The binder covers a largely helical surface of its target, where small and nonpolar side chains lie among polar and charged ones. The target is a polymerase beta nucleotidyltransferase domain-containing protein from Chloroflexota, possibly just one domain of it, and the binder is a nanobody.

Target sequence: MPTIAPEALAHYRATARRHAKEREQALVAYRERAWAVAKAATTLLKATYGVERVVLFGSLARNESCFPHSDVDLVAWGLPEHLHYRVVAQLLDLDTSIAIDLLRGEELSERLQRRIAAEGVEL

Starting nanobody: DVQLQASGGGSVQAGGSLRLSCVASQNISINQAMGWYRQVPGSQRERVALIIADVILYAGSVEGRFTISRDNAKNSIYLQMNNLKPEDSAVYYCRALGRESYWGQGTQVTVSS

Predicted structure:
């Protein structure tokens, strides 16, 4: 087996570093976009639908490594149940590349209440 | 009902700029979600930019090239479109989002190679 020439090895390593940098930049860009969507959703919920309080939770709130397809997880208080699915449809229209999971705070399980209390970010 | 009047479309060479305007018939709260959408024949409308209070969203394909702004005194929003590309050619619509959505009539943007 021929040995790899020093120039070829250097090129391979430079390519690998570039791909890693590109992946990191994509994750940062996704997080920034997801936060913007979370803020836009919160303002819409409060201003248009009279929602009293919105909390972000889940991987975005925990500052975990986000995969580009992770949901924006929100819980809202003061949203009437009969409006919930209609509002979700409108929120998904904010950015088609970002899925929003919207829960009503009045219906949270005890387990989810504790999770939100531990990791939630007030918006 | 809110009536929206969009204007400012036209023809431009690639790399050029255009500025779209949308005037609302009634006072628009700073918290009213307003946006620009575009449509190519045979496709659904896609969101280009949205502004609500101090939050702005852009489609990835226009980020860095397009700027949405609001002038509350004139009940207007604007879309400054720089470095235009042929794929930006579309009919552009302004929209007020709320419990009921209102659309303006479209204004044609055509970008030549």
């Amino acid at each position: 087996m021929p040995t790899i020439a020093p120039e070829a090895l250097a090129h391979y390593r430079a390519t690998a570093r570039r791909h890693a940098k590109e992946r990191e930049q994509a994750l940062v860009a996704y997080r920034e976009r997801a936060w913007a969507v979370a803020k836009a959703a919160t303002t819409l919920l409060k201003a248009t639908y009279g929602v009293e309080r919105v909390v972000l939770f889940g991987s975005l709130a925990r500052n975990e490594s986000c995969f580009p397809h992770s949901d924006v997880d929100l819980v809202a208080w003061g949203l009437p149940e009969h409006l919930h699915y209609r509002v979700v449809a409108q929120l998904l229209d904010l950015d088609t590349s970002i899925a929003i999971d919207l829960l009503r705070g009045e219906e949270l399980s005890e387990r989810l209440q504790r999770r939100i209390a531990a990791e939630g970010v007030e918006l | 009902d809110v009536q929206l009047q969009a204007s400012g479309g036209g023809s431009v060479q690639a790399g050029g700029s255009l500025r779209l305007s949308c005037v609302a018939s009634q006072n628009i709260s700073i918290n009213q979600a307003m946006g620009w959408y575009r449509q190519v024949p045979g496709s659904q409308r896609e969101r280009v930019a949205l502004i609500i209070a101090d939050v702005i969203l852009y489609a990835g394909s226009v980020e860095g090239r397009f700027t949405i702004s609001r002038d509350n005194a004139k009940n207007s929003i604007y879309l400054q479109m720089n470095n235009l590309k042929p794929e930006d050619s579309a009919v552009y619509y302004c929209r007020a989002l709320g419990r009921e959505s209102y659309w303006g009539q479209g204004t044609q943007v055509t970008v030549s190679s």

Residues are numbered sequentially along each chain, not by an antibody scheme. All structures and binding changes here are computed predictions, not experimental observations. Each design alters the current lead, the best so far, which is initially the starting nanobody.

## Position 53

In the binder's CDR2 loop, Ala53 just grazes target Thr43. What does swapping Ala53 to Gly do?

The design scores above the start and becomes the current lead. Gly53 grazes Thr43 too, so contacts don't explain the gain; extra backbone freedom may help.

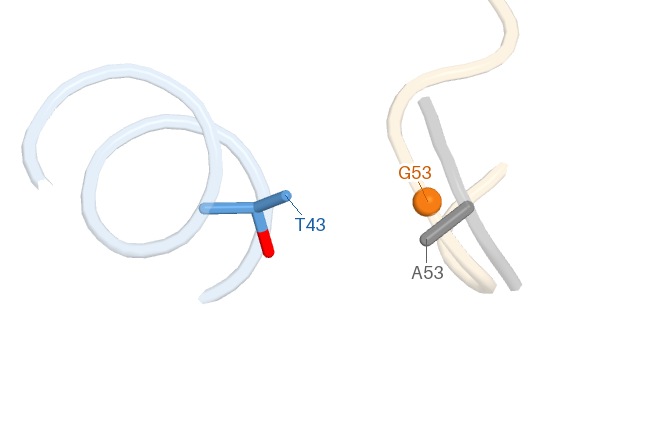
Ala53 to Gly beside target Thr43, with the old side chain gray, the new one orange and target residues blue. In every panel, a dashed line is a polar contact in that particular model; only those that persist from model to model count as bonds in the text.

## Positions 55 and 97

Binder Val55 in CDR2 rests on target Ala36, Lys39 and Ala40, while Leu97 in CDR3 brushes target Leu44, Thr48 and Gln90. How do Val55 to Asn and Leu97 to Gly fare together?

They score far below the current lead, with no reliable binding arrangement. Both remove nonpolar surface, so either could be responsible.

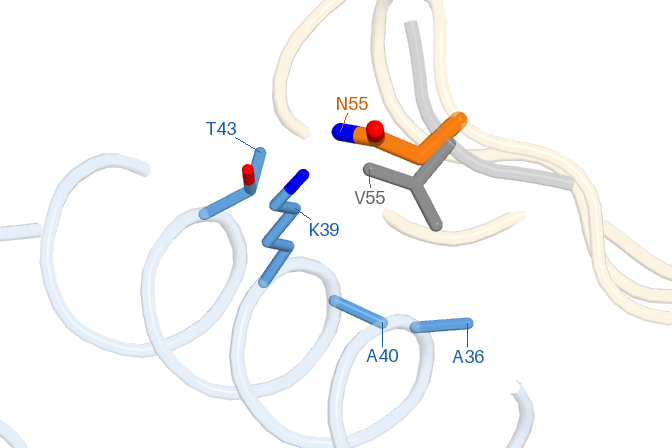
Val55 to Asn, overlaid on the earlier pose, near target Ala36, Lys39, Ala40 and Thr43.

## Positions 98 and 99

In CDR3, the backbone of Gly98 hydrogen-bonds to target Gln90. Neighboring Arg99 bonds to the backbone of target Thr48 and leans on Tyr49. What follows from Gly98 to Pro with Arg99 to Ile?

Predicted binding is much weaker, and the nanobody's placement becomes uncertain. Proline restricts the backbone and lacks an amide hydrogen, while isoleucine's side chain cannot hydrogen-bond; their effects aren't separated here.

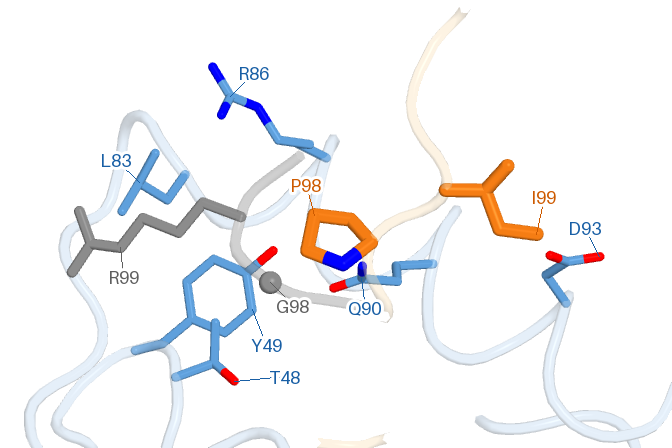
Gly98 to Pro and Arg99 to Ile, overlaid on the earlier pose, near target Thr48, Tyr49 and Gln90.

## Positions 52 and 99

Binder Ile52 in CDR2 sits against target Ala40 and Thr43. What if Ile52 to Trp accompanies Arg99 to Thr, at the contact with target Thr48 and Tyr49?

The pair scores far below the current lead and has no dependable pose. Tryptophan may crowd the helix, or threonine may be too short.

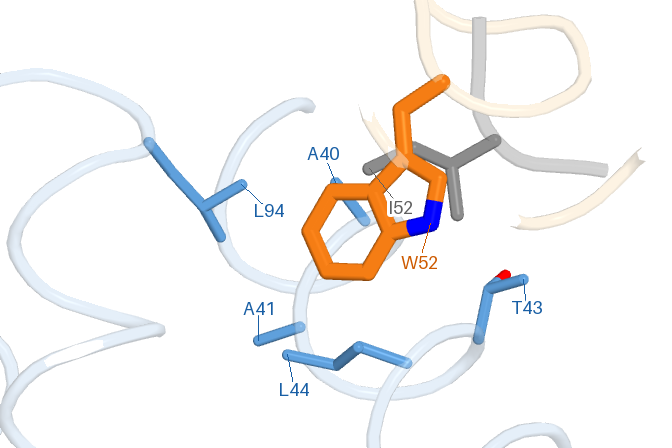
Ile52 to Trp near target Ala40, Thr43 and Leu44.

## Positions 31 and 52

Asn31 in CDR1 lightly touches target Thr43 and Ala47. How does Asn31 to Ser do alongside Ile52 to Tyr, over target Ala40 and Thr43?

This design is predicted to bind far more weakly, without a trustworthy placement. The bulky ring at 52 is a suspect, though serine may contribute.

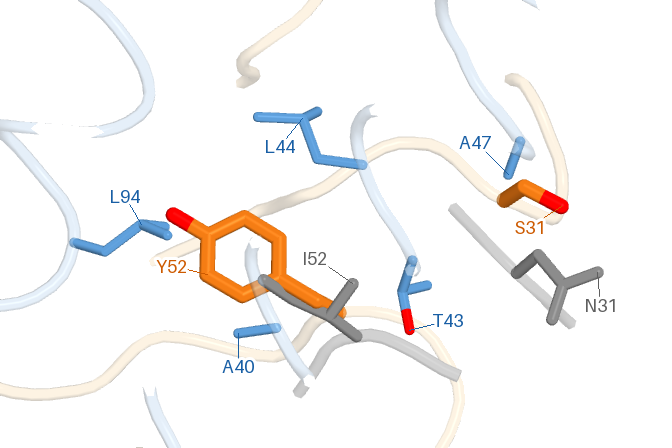
Asn31 to Ser and Ile52 to Tyr near target Ala40, Thr43, Leu44 and Ala47.

## Position 52

What does Ile52 to Trp do alone, at the contact with target Ala40 and Thr43?

It scores far below the current lead, again with no convincing pose. This swap alone is enough to disrupt the modelled complex, suggesting that the helix leaves little room for a large ring.

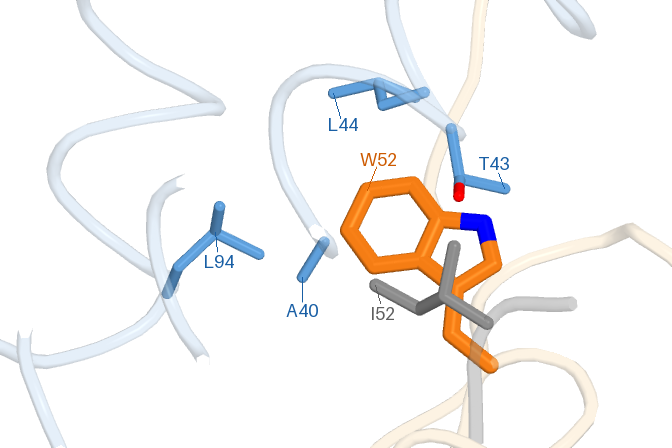
Ile52 to Trp near target Ala40, Thr43, Leu44 and Leu94.

## Position 98

Binder Gly98 reaches target Gln90 through its backbone. What is the effect of Gly98 to Ala?

The design scores level with the current lead, so glycine stays. The hydrogen bond survives, apparently undisturbed by a methyl group.

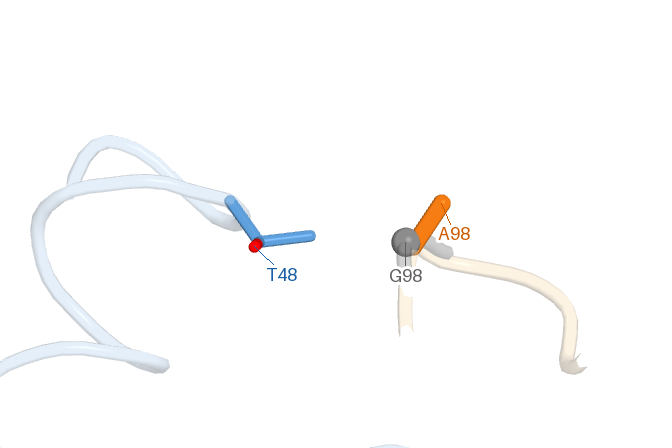
Gly98 to Ala beside target Thr48.

## Position 97

Binder Leu97 lies at the edge of target Leu44, Thr48 and Gln90. How does Leu97 to Lys compare?

Predicted binding is far weaker, and no pose is reliable. Light as leucine's contacts are, a charge may be costly in this partly nonpolar spot.

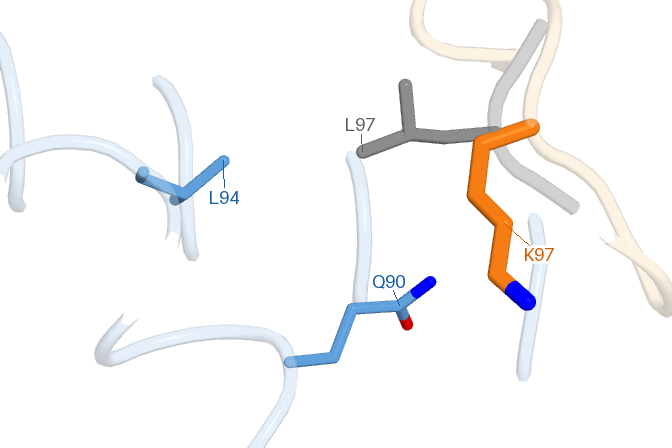
Leu97 to Lys, overlaid on the earlier pose, near target Gln90 and Leu94.

## Position 50

Leu50 in CDR2 presses against target Leu94. What comes of Leu50 to Trp?

This design is predicted to bind more tightly and becomes the current lead, keeping Gly53. Trp50 holds the Leu94 contact, and binder Leu97 now settles against target Gln90. The broad ring probably fills the space beside Leu94 more fully.

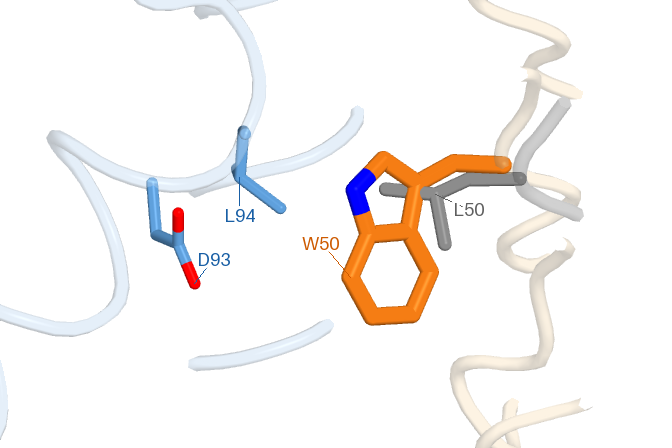
Leu50 to Trp near target Asp93 and Leu94.

## Positions 50 and 99

Binder Trp50 covers target Leu94, while Arg99 meets target Thr48 and Tyr49 and now also bonds through its backbone to Gln90. What do Trp50 to Leu and Arg99 to Ile do together?

They score below the current lead. Leu50 still touches Leu94. Ile99 keeps Tyr49 and engages target Arg86, but loses the bonds to Thr48 and Gln90. Elsewhere, binder Ile52 gains target Leu44, while Leu57 loses target Val37 and Leu97 its close fit with Gln90. Undoing Trp50 could explain the drop, so isoleucine's share is unclear.

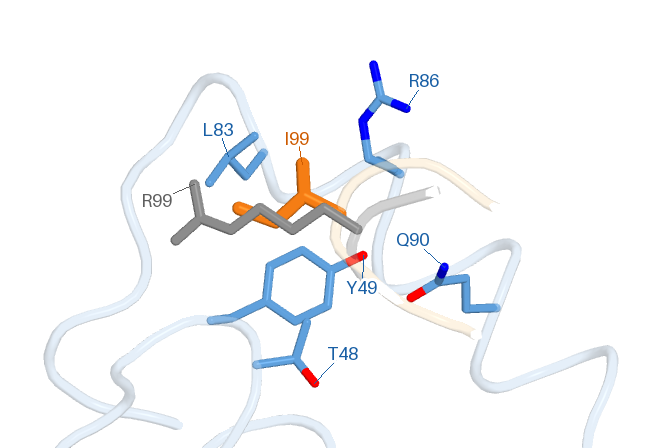
Arg99 to Ile near target Thr48, Tyr49, Arg86 and Gln90.

## Position 97

Binder Leu97 rests on target Gln90. What about Leu97 to Met?

Predicted binding is about the same, and the current lead stands. Methionine makes the same contact, as might be expected of a similarly sized nonpolar chain.

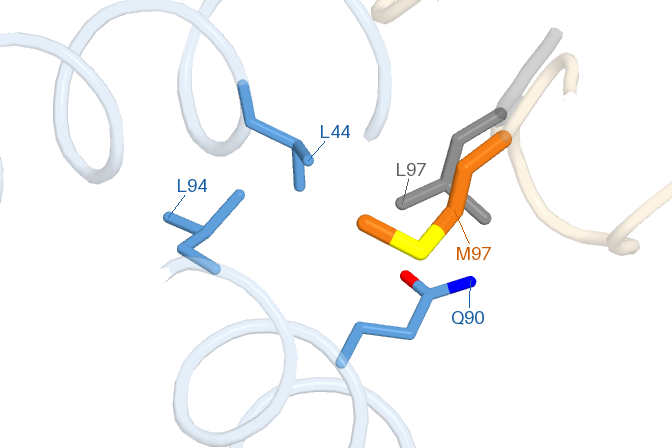
Leu97 to Met near target Leu44, Gln90 and Leu94.

## Positions 97 and 98

Binder Leu97 and Gly98 both meet target Gln90. How does Leu97 to Met fare with Gly98 to Leu?

The design scores above the current lead and replaces it, carrying both swaps forward. The Gln90 contacts persist, and binder Trp50 gains a hydrogen bond to the backbone of target Asp93. Since Met97 alone changes little, Leu98 appears to make the difference, at least beside methionine, perhaps by adjusting how the nanobody sits.

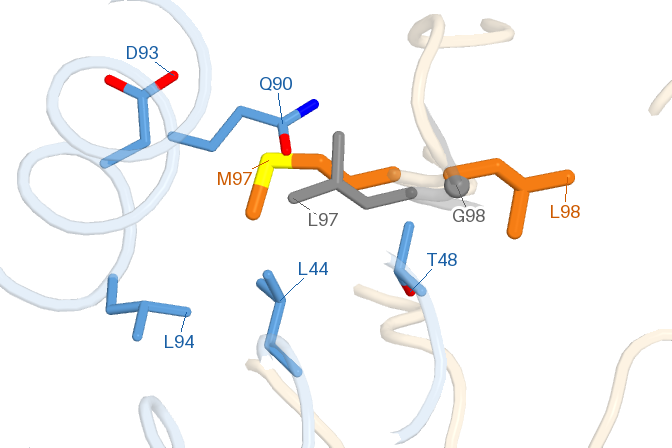
Leu97 to Met and Gly98 to Leu near target Leu44, Thr48, Gln90, Asp93 and Leu94.

## Position 99

Binder Arg99 bonds to target Thr48 and Gln90 and lies along Tyr49. What does Arg99 to Lys do?

It scores about even with the current lead, and arginine stays. Lysine rests against Thr48 and Tyr49 and keeps the backbone bond to Gln90, so the hydrogen bond to Thr48 seems dispensable.

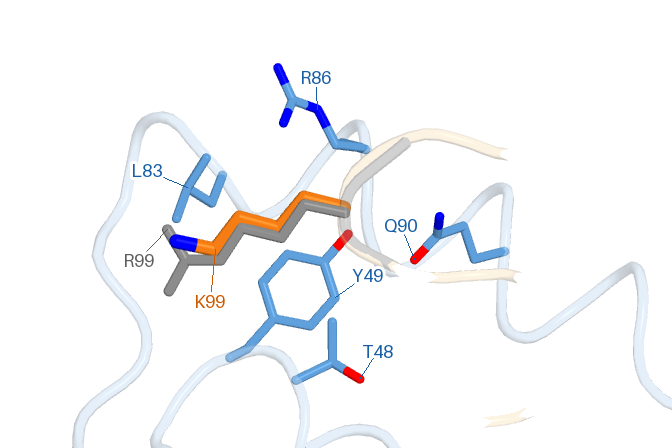
Arg99 to Lys near target Thr48, Tyr49 and Gln90.

## Position 99

At the same contacts with target Thr48, Tyr49 and Gln90, how does Arg99 to Asn compare?

It is predicted to bind more weakly. Asn99 trades those contacts for a backbone bond to target Arg86, and binder Glu100 loses its salt bridge to Arg86. Asparagine is probably too short to hold the loop in the same place.

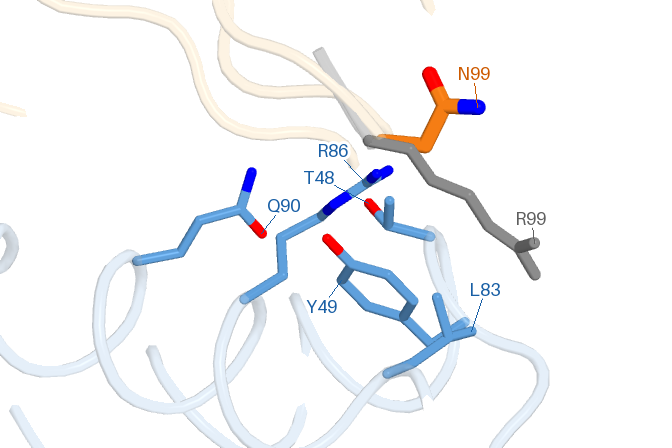
Arg99 to Asn near target Thr48, Tyr49, Arg86 and Gln90.

## Positions 33 and 99

Ala33 in CDR1 skims target Leu44. What happens when Ala33 to Tyr joins Arg99 to Asn, beside target Thr48 and Tyr49?

The design scores far below the current lead and cannot be placed reliably. Asn99 alone costs less, so tyrosine likely adds to the loss, perhaps through crowding.

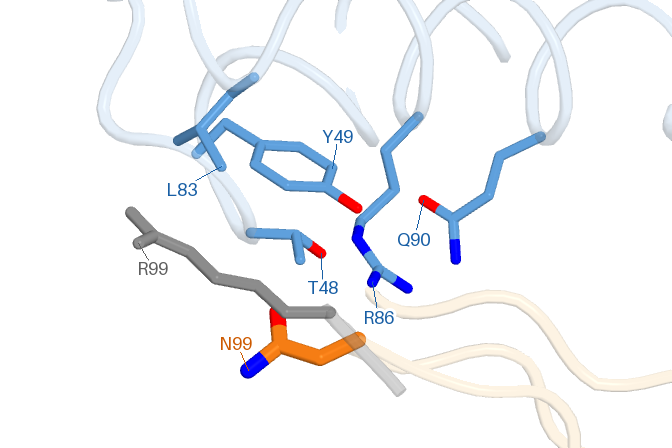
Arg99 to Asn near target Thr48, Tyr49, Leu83, Arg86 and Gln90.

## Position 31

Binder Asn31 now lies against target Thr43. What results from Asn31 to Asp?

Predicted binding hardly changes, and the swap is not kept. Aspartate has nearly the same shape and retains the contact, so its charge seems to matter little here.

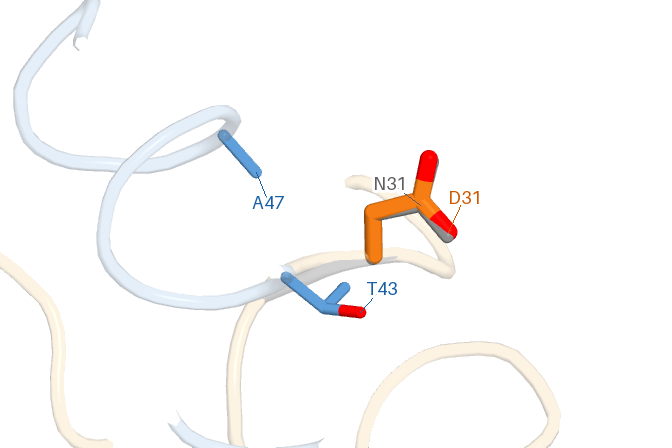
Asn31 to Asp near target Thr43 and Ala47.

## Position 55

Binder Val55 contacts target Ala36, Lys39 and Ala40. How does Val55 to Ile fare?

The two designs score about alike, so valine remains. Isoleucine keeps Lys39 and Ala40 but not Ala36; either branched nonpolar chain seems to suit this patch.

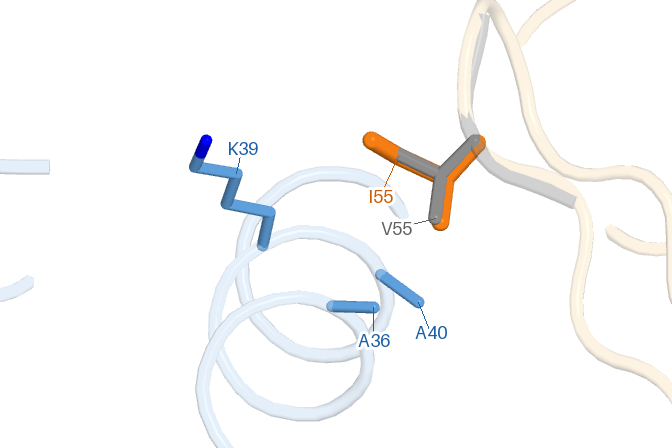
Val55 to Ile near target Ala36, Lys39 and Ala40.

## Position 99

What does Arg99 to Gln do where the binder meets target Thr48, Tyr49 and Gln90?

It scores on a par with the current lead, which stands. Glutamine reproduces arginine's contacts without a charge, suggesting that reach matters more than charge.

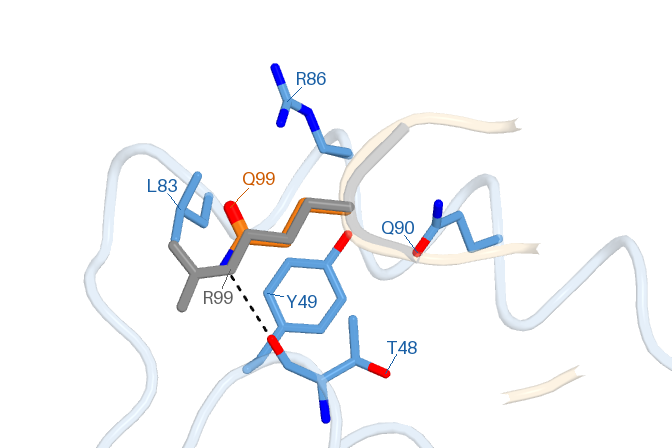
Arg99 to Gln near target Thr48, Tyr49 and Gln90.

## Position 57

Leu57 in CDR2 nestles among target Ala36, Val37 and Leu94. What is the effect of Leu57 to His?

The design is predicted to bind far more weakly, with no credible pose. A rigid, polar ring probably fits this nonpolar patch poorly.

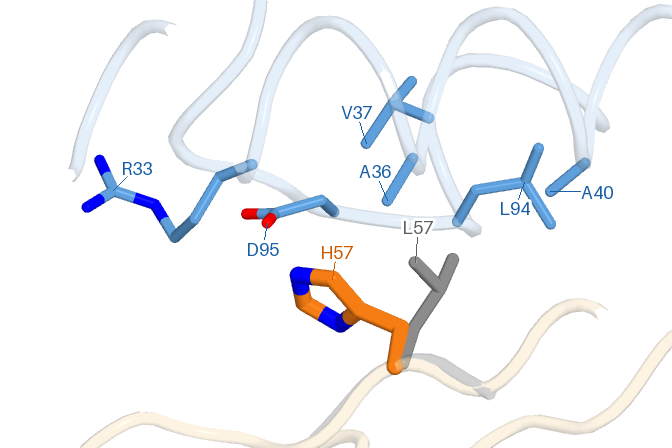
Leu57 to His, overlaid on the earlier pose, near target Ala36, Val37, Ala40 and Leu94.

## What the target wants

The best design combines Leu50 to Trp, Ala53 to Gly, Leu97 to Met and Gly98 to Leu. It scores far above the start, and its interface is predicted with confidence.

Final nanobody: DVQLQASGGGSVQAGGSLRLSCVASQNISINQAMGWYRQVPGSQRERVAWIIGDVILYAGSVEGRFTISRDNAKNSIYLQMNNLKPEDSAVYYCRAMLRESYWGQGTQVTVSS

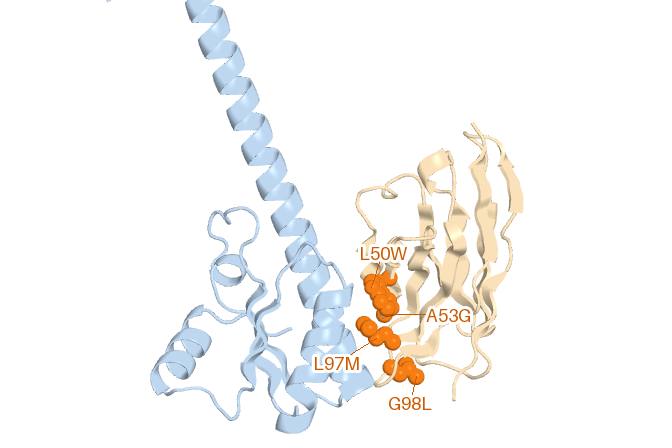
The final complex, with the target pale blue, the binder pale orange and side chains that differ from the start as orange spheres.

The predictions favor a nonpolar CDR2 face: tryptophan at 50 against target Leu94, isoleucine at 52 over Ala40 and Thr43, valine or isoleucine at 55 by Lys39, and leucine at 57 among Ala36, Val37 and Leu94. Glycine is preferred to alanine at 53.

In CDR3, they favor leucine or methionine at 97 against target Gln90, leucine at 98 (tested only with Met97), and a long, polar-tipped side chain at 99 reaching target Thr48 and Tyr49. Salt bridges complete the modelled interface, joining binder Arg47 in the framework, Arg95 and Glu100 to target Asp95, Asp93 and Arg86, respectively, though no swap tests them directly.

The predictions argue against tryptophan at 52, histidine at 57, lysine at 97 and asparagine at 99. Tyrosine at 33 or 52 and proline at 98 are also suspect, but appear only alongside other swaps.